Scientist: How does this 67-residue minibinder sit on its target, a helix-turn-helix domain protein from Actinomycetes?

Target: MPLGRWTPLTHPEIDKVVLDDVLQALADPTRRRIVRMLLEDGDRACGTFGLKVAPSTLSHHFRSLRKAGLIRQEDVGRQRMNTLRLDELEQRFPGLVNRILDAAAE

Starting binder: PRSFEEEMANLILDLAVSLGLPPEQYPDEARRTIARLAARGGDPDDYHDEVFATFERLAERIRAAEQ

Computed backbone of the complex, before any changes:
Amino acid sequence: MPLGRWTPLTHPEIDKVVLDDVLQALADPTRRRIVRMLLEDGDRACGTFGLKVAPSTLSHHFRSLRKAGLIRQEDVGRQRMNTLRLDELEQRFPGLVNRILDAAAE
Amino acid sequence: PRSFEEEMANLILDLAVSLGLPPEQYPDEARRTIARLAARGGDPDDYHDEVFATFERLAERIRAAEQ
């Protein structure tokens, strides 16, 4: 398996993203904060979120968001850029992401 | 569906980002880790913390060697 070359990271096709996975991924306050920052501030590299959690915990969080279909990641040079898949999620689950983030902010 | 080895390689790429390890610094360790864990089988995601600890130690050794 070639680790020195990279195939782009694996992301679920939007038509395979399921509600339970999205809800489970957003059931964590740190993951909601990551998503909110991407929604409000736009695309952002890993390491620039200013989160005060252990690196292994961050690894879990980003994997969870990517595998659930909430974010798309791309390796650009030595940075990993994160994009919220909002347009795709809005087509599949209209209003869901914003409603969850708004409810949690109250 | 992805093989065990492909999923483990993706997991290693993810945790290396959190550790600040560029891809060129860990290919031998990655190959050894994938081979070892493939022999044990199971769900690659259950190995996340064990593999993270292995690569965290590698990163520490690299930093020590640069001093």

Colleague: Its first and third helices do most of the work. Binder Glu7, Asp14 and Asp45 form salt bridges to a basic patch of target Arg63, Arg66, Lys67 and Arg80, while binder His48 and Phe52 lie along the target helix around Ser56. Structures and outcomes here are all computed, with each effect drawn from comparing predicted interfaces rather than from measurement.

Scientist: Does mutating the binder's Asn10 to Glu sacrifice binding strength?

Colleague: No, predicted strength improves greatly. Asn10, on helix 1, only grazes the target. Glutamate rests against target Leu9, hydrogen-bonds to Thr10 and forms a salt bridge with Arg66, so its extra reach and negative charge probably both help. This variant becomes the incumbent, the design we build on.

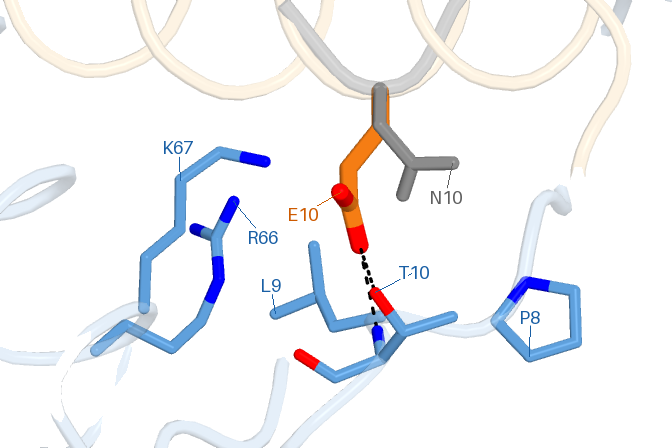
Asn10 to Glu, with the old side chain gray, the new one orange, and target residues including Leu9, Thr10 and Arg66 blue. Throughout, dashed lines are the polar contacts of just the one model drawn; the text follows the consensus of the predictions, so the two can differ.

Scientist: How would Glu10 to Leu with Asp14 to Glu change engagement with the target?

Colleague: It sharply weakens predicted engagement, leaving no reliable placement for the binder. Leucine cannot make Glu10's polar contacts, and lengthening Asp14 may upset its bridges to target Arg63, Arg66 and Arg80. Either could be responsible.

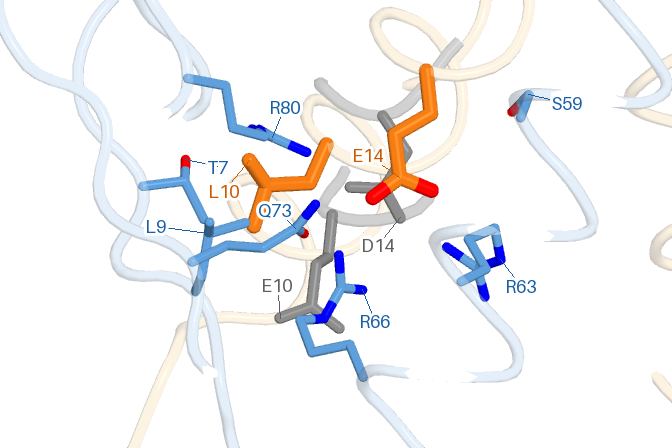
Glu10 to Leu and Asp14 to Glu, laid onto the incumbent's pose near target Arg63, Arg66 and Arg80.

Scientist: Might Glu6 to Val with Asp45 to Leu make this a weaker binder?

Colleague: Yes, much weaker in the prediction, and its position becomes uncertain. Binder Glu6 has no steady partner, but Asp45 on helix 3 pairs with target Arg63. Losing that charge pair is a plausible cause, though the mutations are not separated.

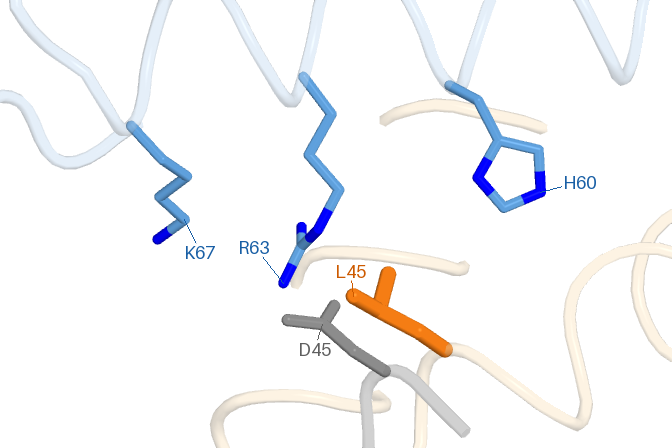
Asp45 to Leu beside target His60, Arg63 and Lys67.

Scientist: Does Glu10 to Tyr cost binding strength?

Colleague: Yes, the predicted loss is large, with no dependable docking. A bulky, neutral ring cannot replace the salt bridge to target Arg66 and may fit poorly beside Thr10.

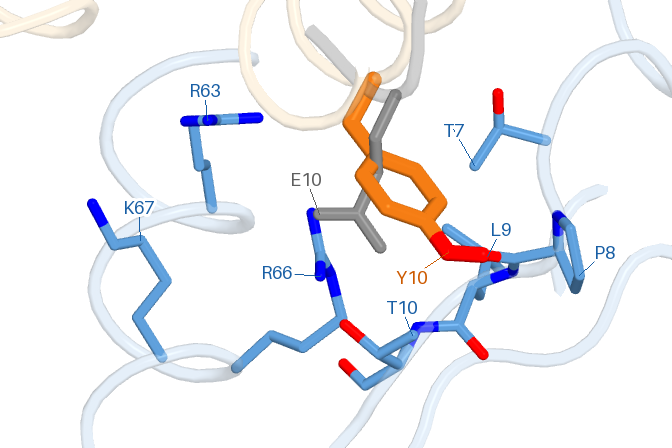
Glu10 to Tyr near target Leu9, Thr10 and Arg66.

Scientist: What would Arg2 to Pro with Ser18 to Asn do to engagement?

Colleague: Modelled engagement falls steeply, and no trustworthy arrangement emerges. In the incumbent, Arg2 in the opening loop hydrogen-bonds to target Thr10, and Ser18 on helix 1 to the backbone of target Pro55. Both links may suffer.

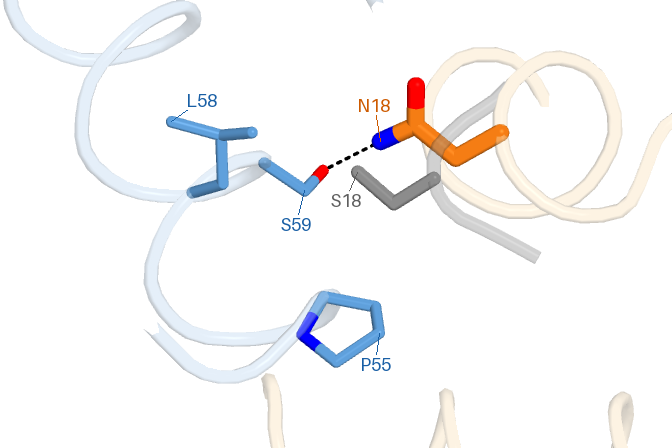
Ser18 to Asn facing target Pro55, Leu58 and Ser59.

Scientist: I wonder whether Asp28 to Ala with Arg31 to Glu gives a weaker binder.

Colleague: Not weaker, just about equivalent by prediction. Of these helix 2 residues, only Arg31 brushes the target, at Leu3, and neither replacement makes lasting contact. The incumbent stays.

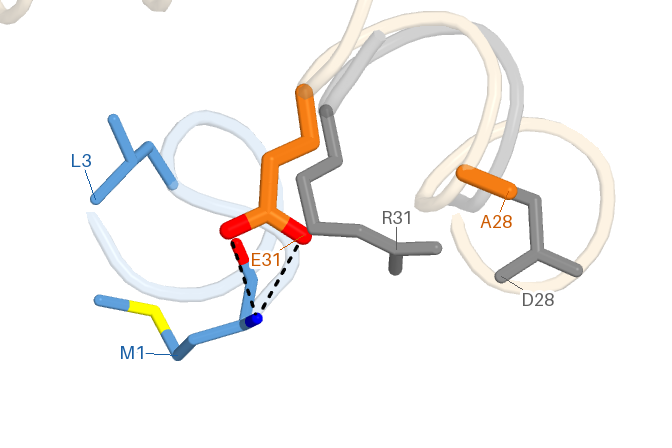
Asp28 to Ala and Arg31 to Glu, with target Met1 and Leu3.

Scientist: Does Glu6 to Asn sacrifice strength?

Colleague: No, predicted strength is roughly preserved. Neither side chain at this helix 1 position holds the target steadily, which probably explains the tolerance. Glu6 is kept.

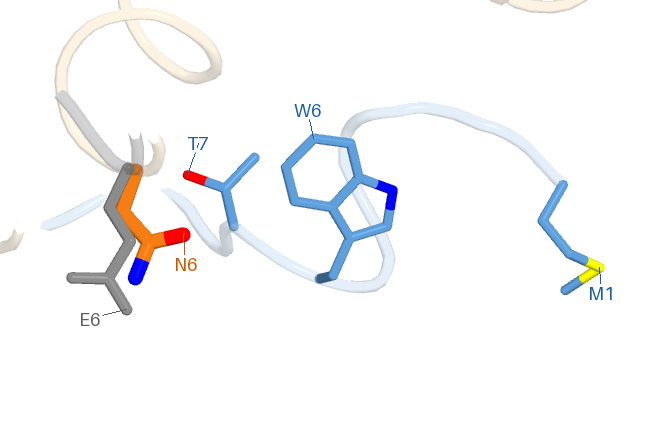
Glu6 to Asn, with target Met1, Trp6 and Thr7.

Scientist: How would Arg2 to Gln with Met8 to Ala alter engagement?

Colleague: It greatly weakens computed engagement. Glutamine only skims target Thr10, where arginine makes a hydrogen bond, and contacts elsewhere with target Arg66, Cys46 and Pro55 loosen. Binder Met8 has no steady target contact but might support the fold, so the blame could be shared.

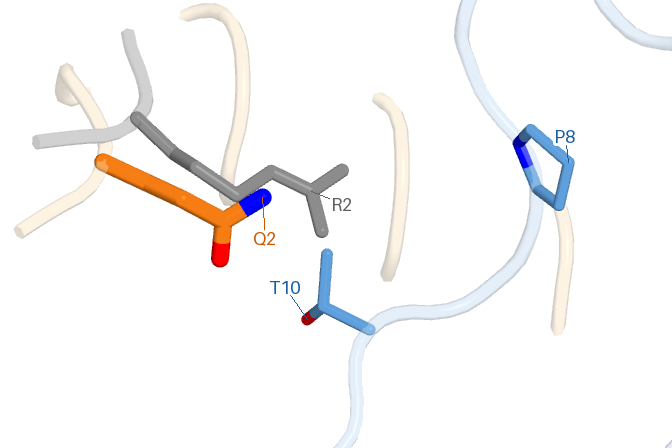
Arg2 to Gln beside target Pro8 and Thr10.

Scientist: Could you tell me whether Glu10 to Asp with Asp49 to Asn makes a weaker binder?

Colleague: Yes, it is predicted to be far weaker, without a credible bound position. Aspartate keeps the charge but may be too short to span target Thr10 and Arg66. The helix 3 mutation could also disturb Asp49's hydrogen bond to target His60.

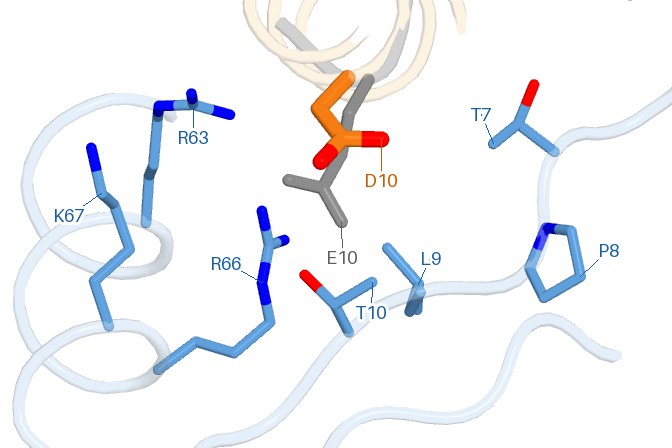
Glu10 to Asp near target Thr10, Arg63 and Arg66.

Scientist: Is strength sacrificed with Leu15 to Ile?

Colleague: No, predicted strength improves, and this becomes the incumbent. Both side chains merely graze target Ser59. Binder Glu10 gains a bridge to target Arg63, while binder Val17 and Ser18 lose their hold on target Cys46 and Pro55, respectively. The differently branched side chain may nudge helix 1, but local contacts don't explain the gain.

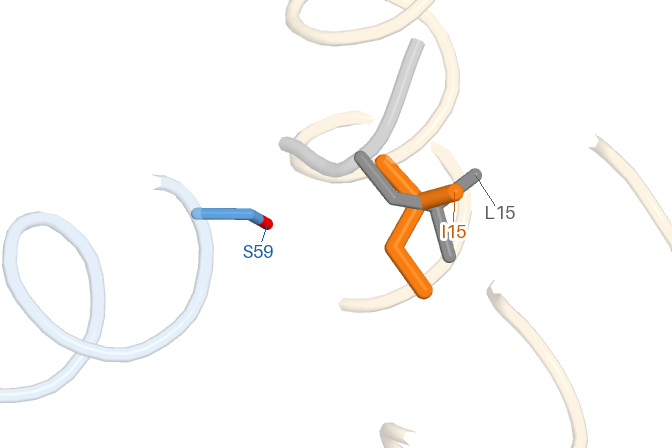
Leu15 to Ile beside target Ser59.

Scientist: How would Tyr26 to Asp affect engagement?

Colleague: Predicted engagement drops heavily, and the binder cannot be placed reliably. Tyr26 on helix 2 has no steady target contact, so the interface offers no explanation. Its ring may help hold the binder's helices together.

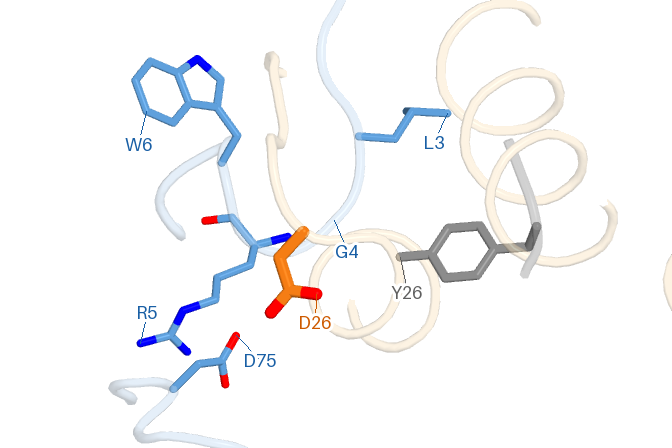
Tyr26 to Asp, laid onto the incumbent's pose near target Leu3, Arg5 and Trp6.

Scientist: Would Glu10 to Trp with Pro22 to Tyr leave us a weaker binder?

Colleague: Yes, far weaker as modelled, with no convincing docking. Tryptophan cannot keep Glu10's bridges to target Arg63 and Arg66. Replacing Pro22 may also reshape the binder loop resting on target Arg78.

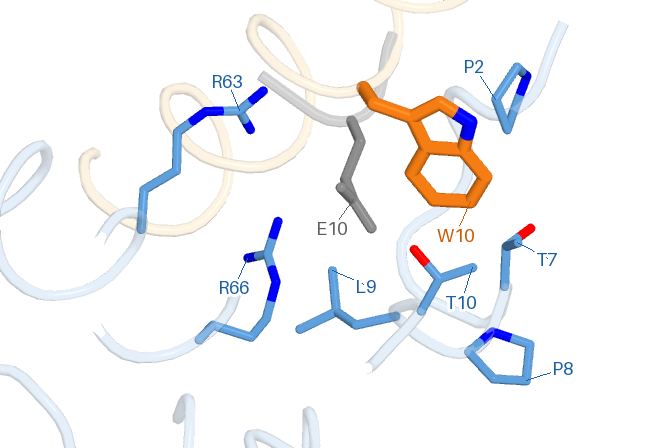
Glu10 to Trp near target Leu9, Thr10, Arg63 and Arg66.

Scientist: Does Leu13 to Ser with Ser18 to Phe give up binding strength?

Colleague: No, predicted strength rises greatly, and both helix 1 mutations join the incumbent. Ser18 hardly reaches the target, whereas Phe18 nestles against target Cys46, Leu58, Ser59 and Phe62, a largely nonpolar patch that should suit a ring. Position 13 trades packing on target Leu9 for a hydrogen bond to Arg80, and binder Val17 regains target Cys46. Neither mutation can take sole credit.

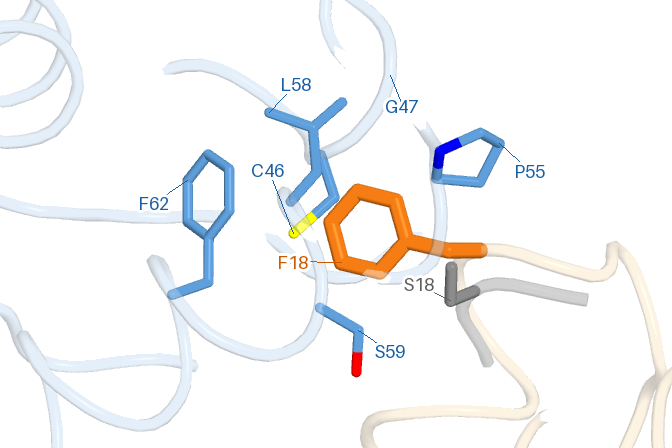
Ser18 to Phe among target Cys46, Leu58, Ser59 and Phe62.

Scientist: How does Pro23 to Gly change engagement?

Colleague: It leaves expected engagement about the same, so Pro23 stays. The start of helix 2 loses its contacts with target Arg5 and Trp6, while binder Ala30 picks up target Leu3, perhaps compensating.

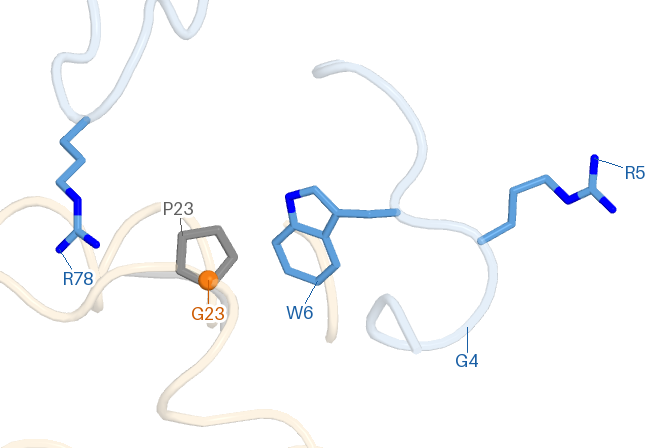
Pro23 to Gly near target Arg5, Trp6 and Arg78.

Scientist: I wonder if Asp14 to Ser makes the binder weaker.

Colleague: Yes, much weaker by prediction. Asp14 on helix 1 bridges target Arg63, Arg66 and Arg80, while serine only hydrogen-bonds to Arg80, and binder Ser13 loses its own bond there. New packing on target Pro55 and Ser59 apparently cannot make up for the missing charge.

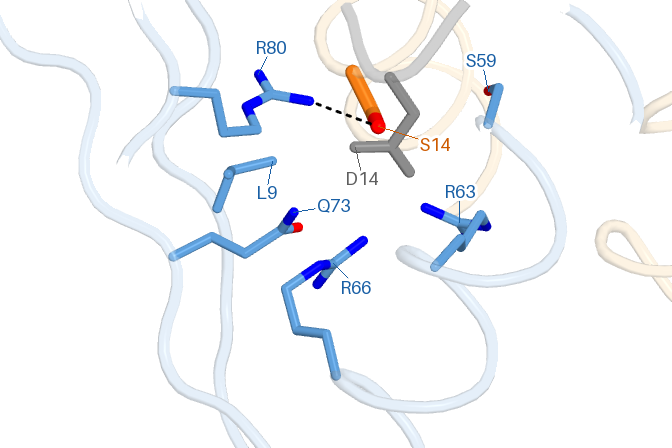
Asp14 to Ser among target Arg63, Arg66 and Arg80.

Scientist: Does Leu11 to Asp with His48 to Thr sacrifice strength?

Colleague: Yes, a great deal of predicted strength. Leu11 on helix 1 lies against target Arg63, which aspartate scarcely touches despite its opposite charge. On helix 3, threonine keeps target Ser56 but loses histidine's contact with target His60 and hydrogen bond to Ser59. Binder Glu10 also loses its bridge to target Arg63. Both mutations may contribute.

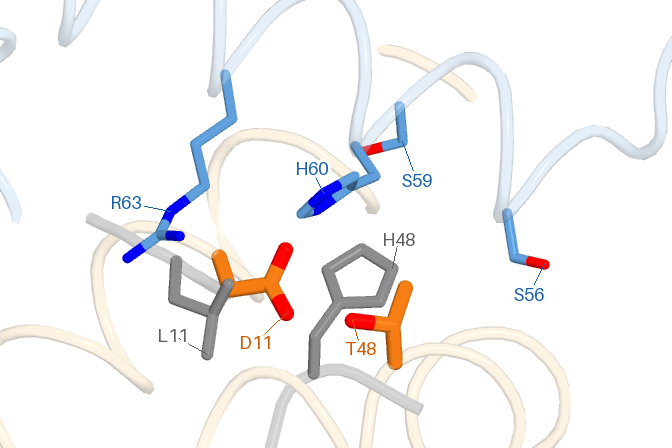
Leu11 to Asp and His48 to Thr, with target Ser56, Ser59, His60 and Arg63.

Scientist: Which design comes out best overall?

Colleague: The one carrying Asn10 to Glu, Leu13 to Ser, Leu15 to Ile and Ser18 to Phe. It is predicted to bind far better than the start, with a confidently modelled interface.

Its sequence: PRSFEEEMAELISDIAVFLGLPPEQYPDEARRTIARLAARGGDPDDYHDEVFATFERLAERIRAAEQ

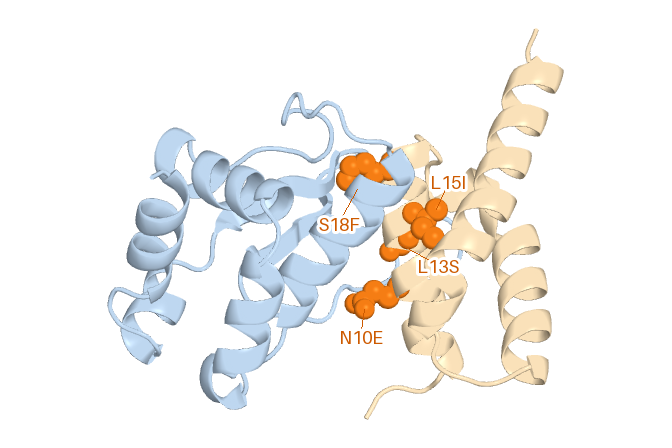
The whole final complex, with the target pale blue, the binder pale orange and side chains that differ from the start as orange spheres.

Scientist: What does this target want from a binder?

Colleague: The predictions favor well-placed acids against its basic patch, especially binder Glu10 and Asp14, which between them reach target Arg63, Arg66 and Arg80. Binder Glu7 and Asp45 add bridges to target Arg63 and Lys67. They also favor aromatic Phe18 against the nonpolar patch around target Phe62, together with small, polar Ser13, and Ile15 over leucine. Binder Arg2, Leu11 and His48 look worth keeping for their hydrogen bonds or packing, though each is only changed alongside another residue.

The predictions argue against neutral or bulky residues at binder position 10, removing the charge at 14, and replacing Tyr26 with aspartate. Nor does an acid necessarily pair with a nearby arginine, as position 11 suggests. Binder positions 6, 23, 28 and 31 tolerate at least some change, with no predicted gain.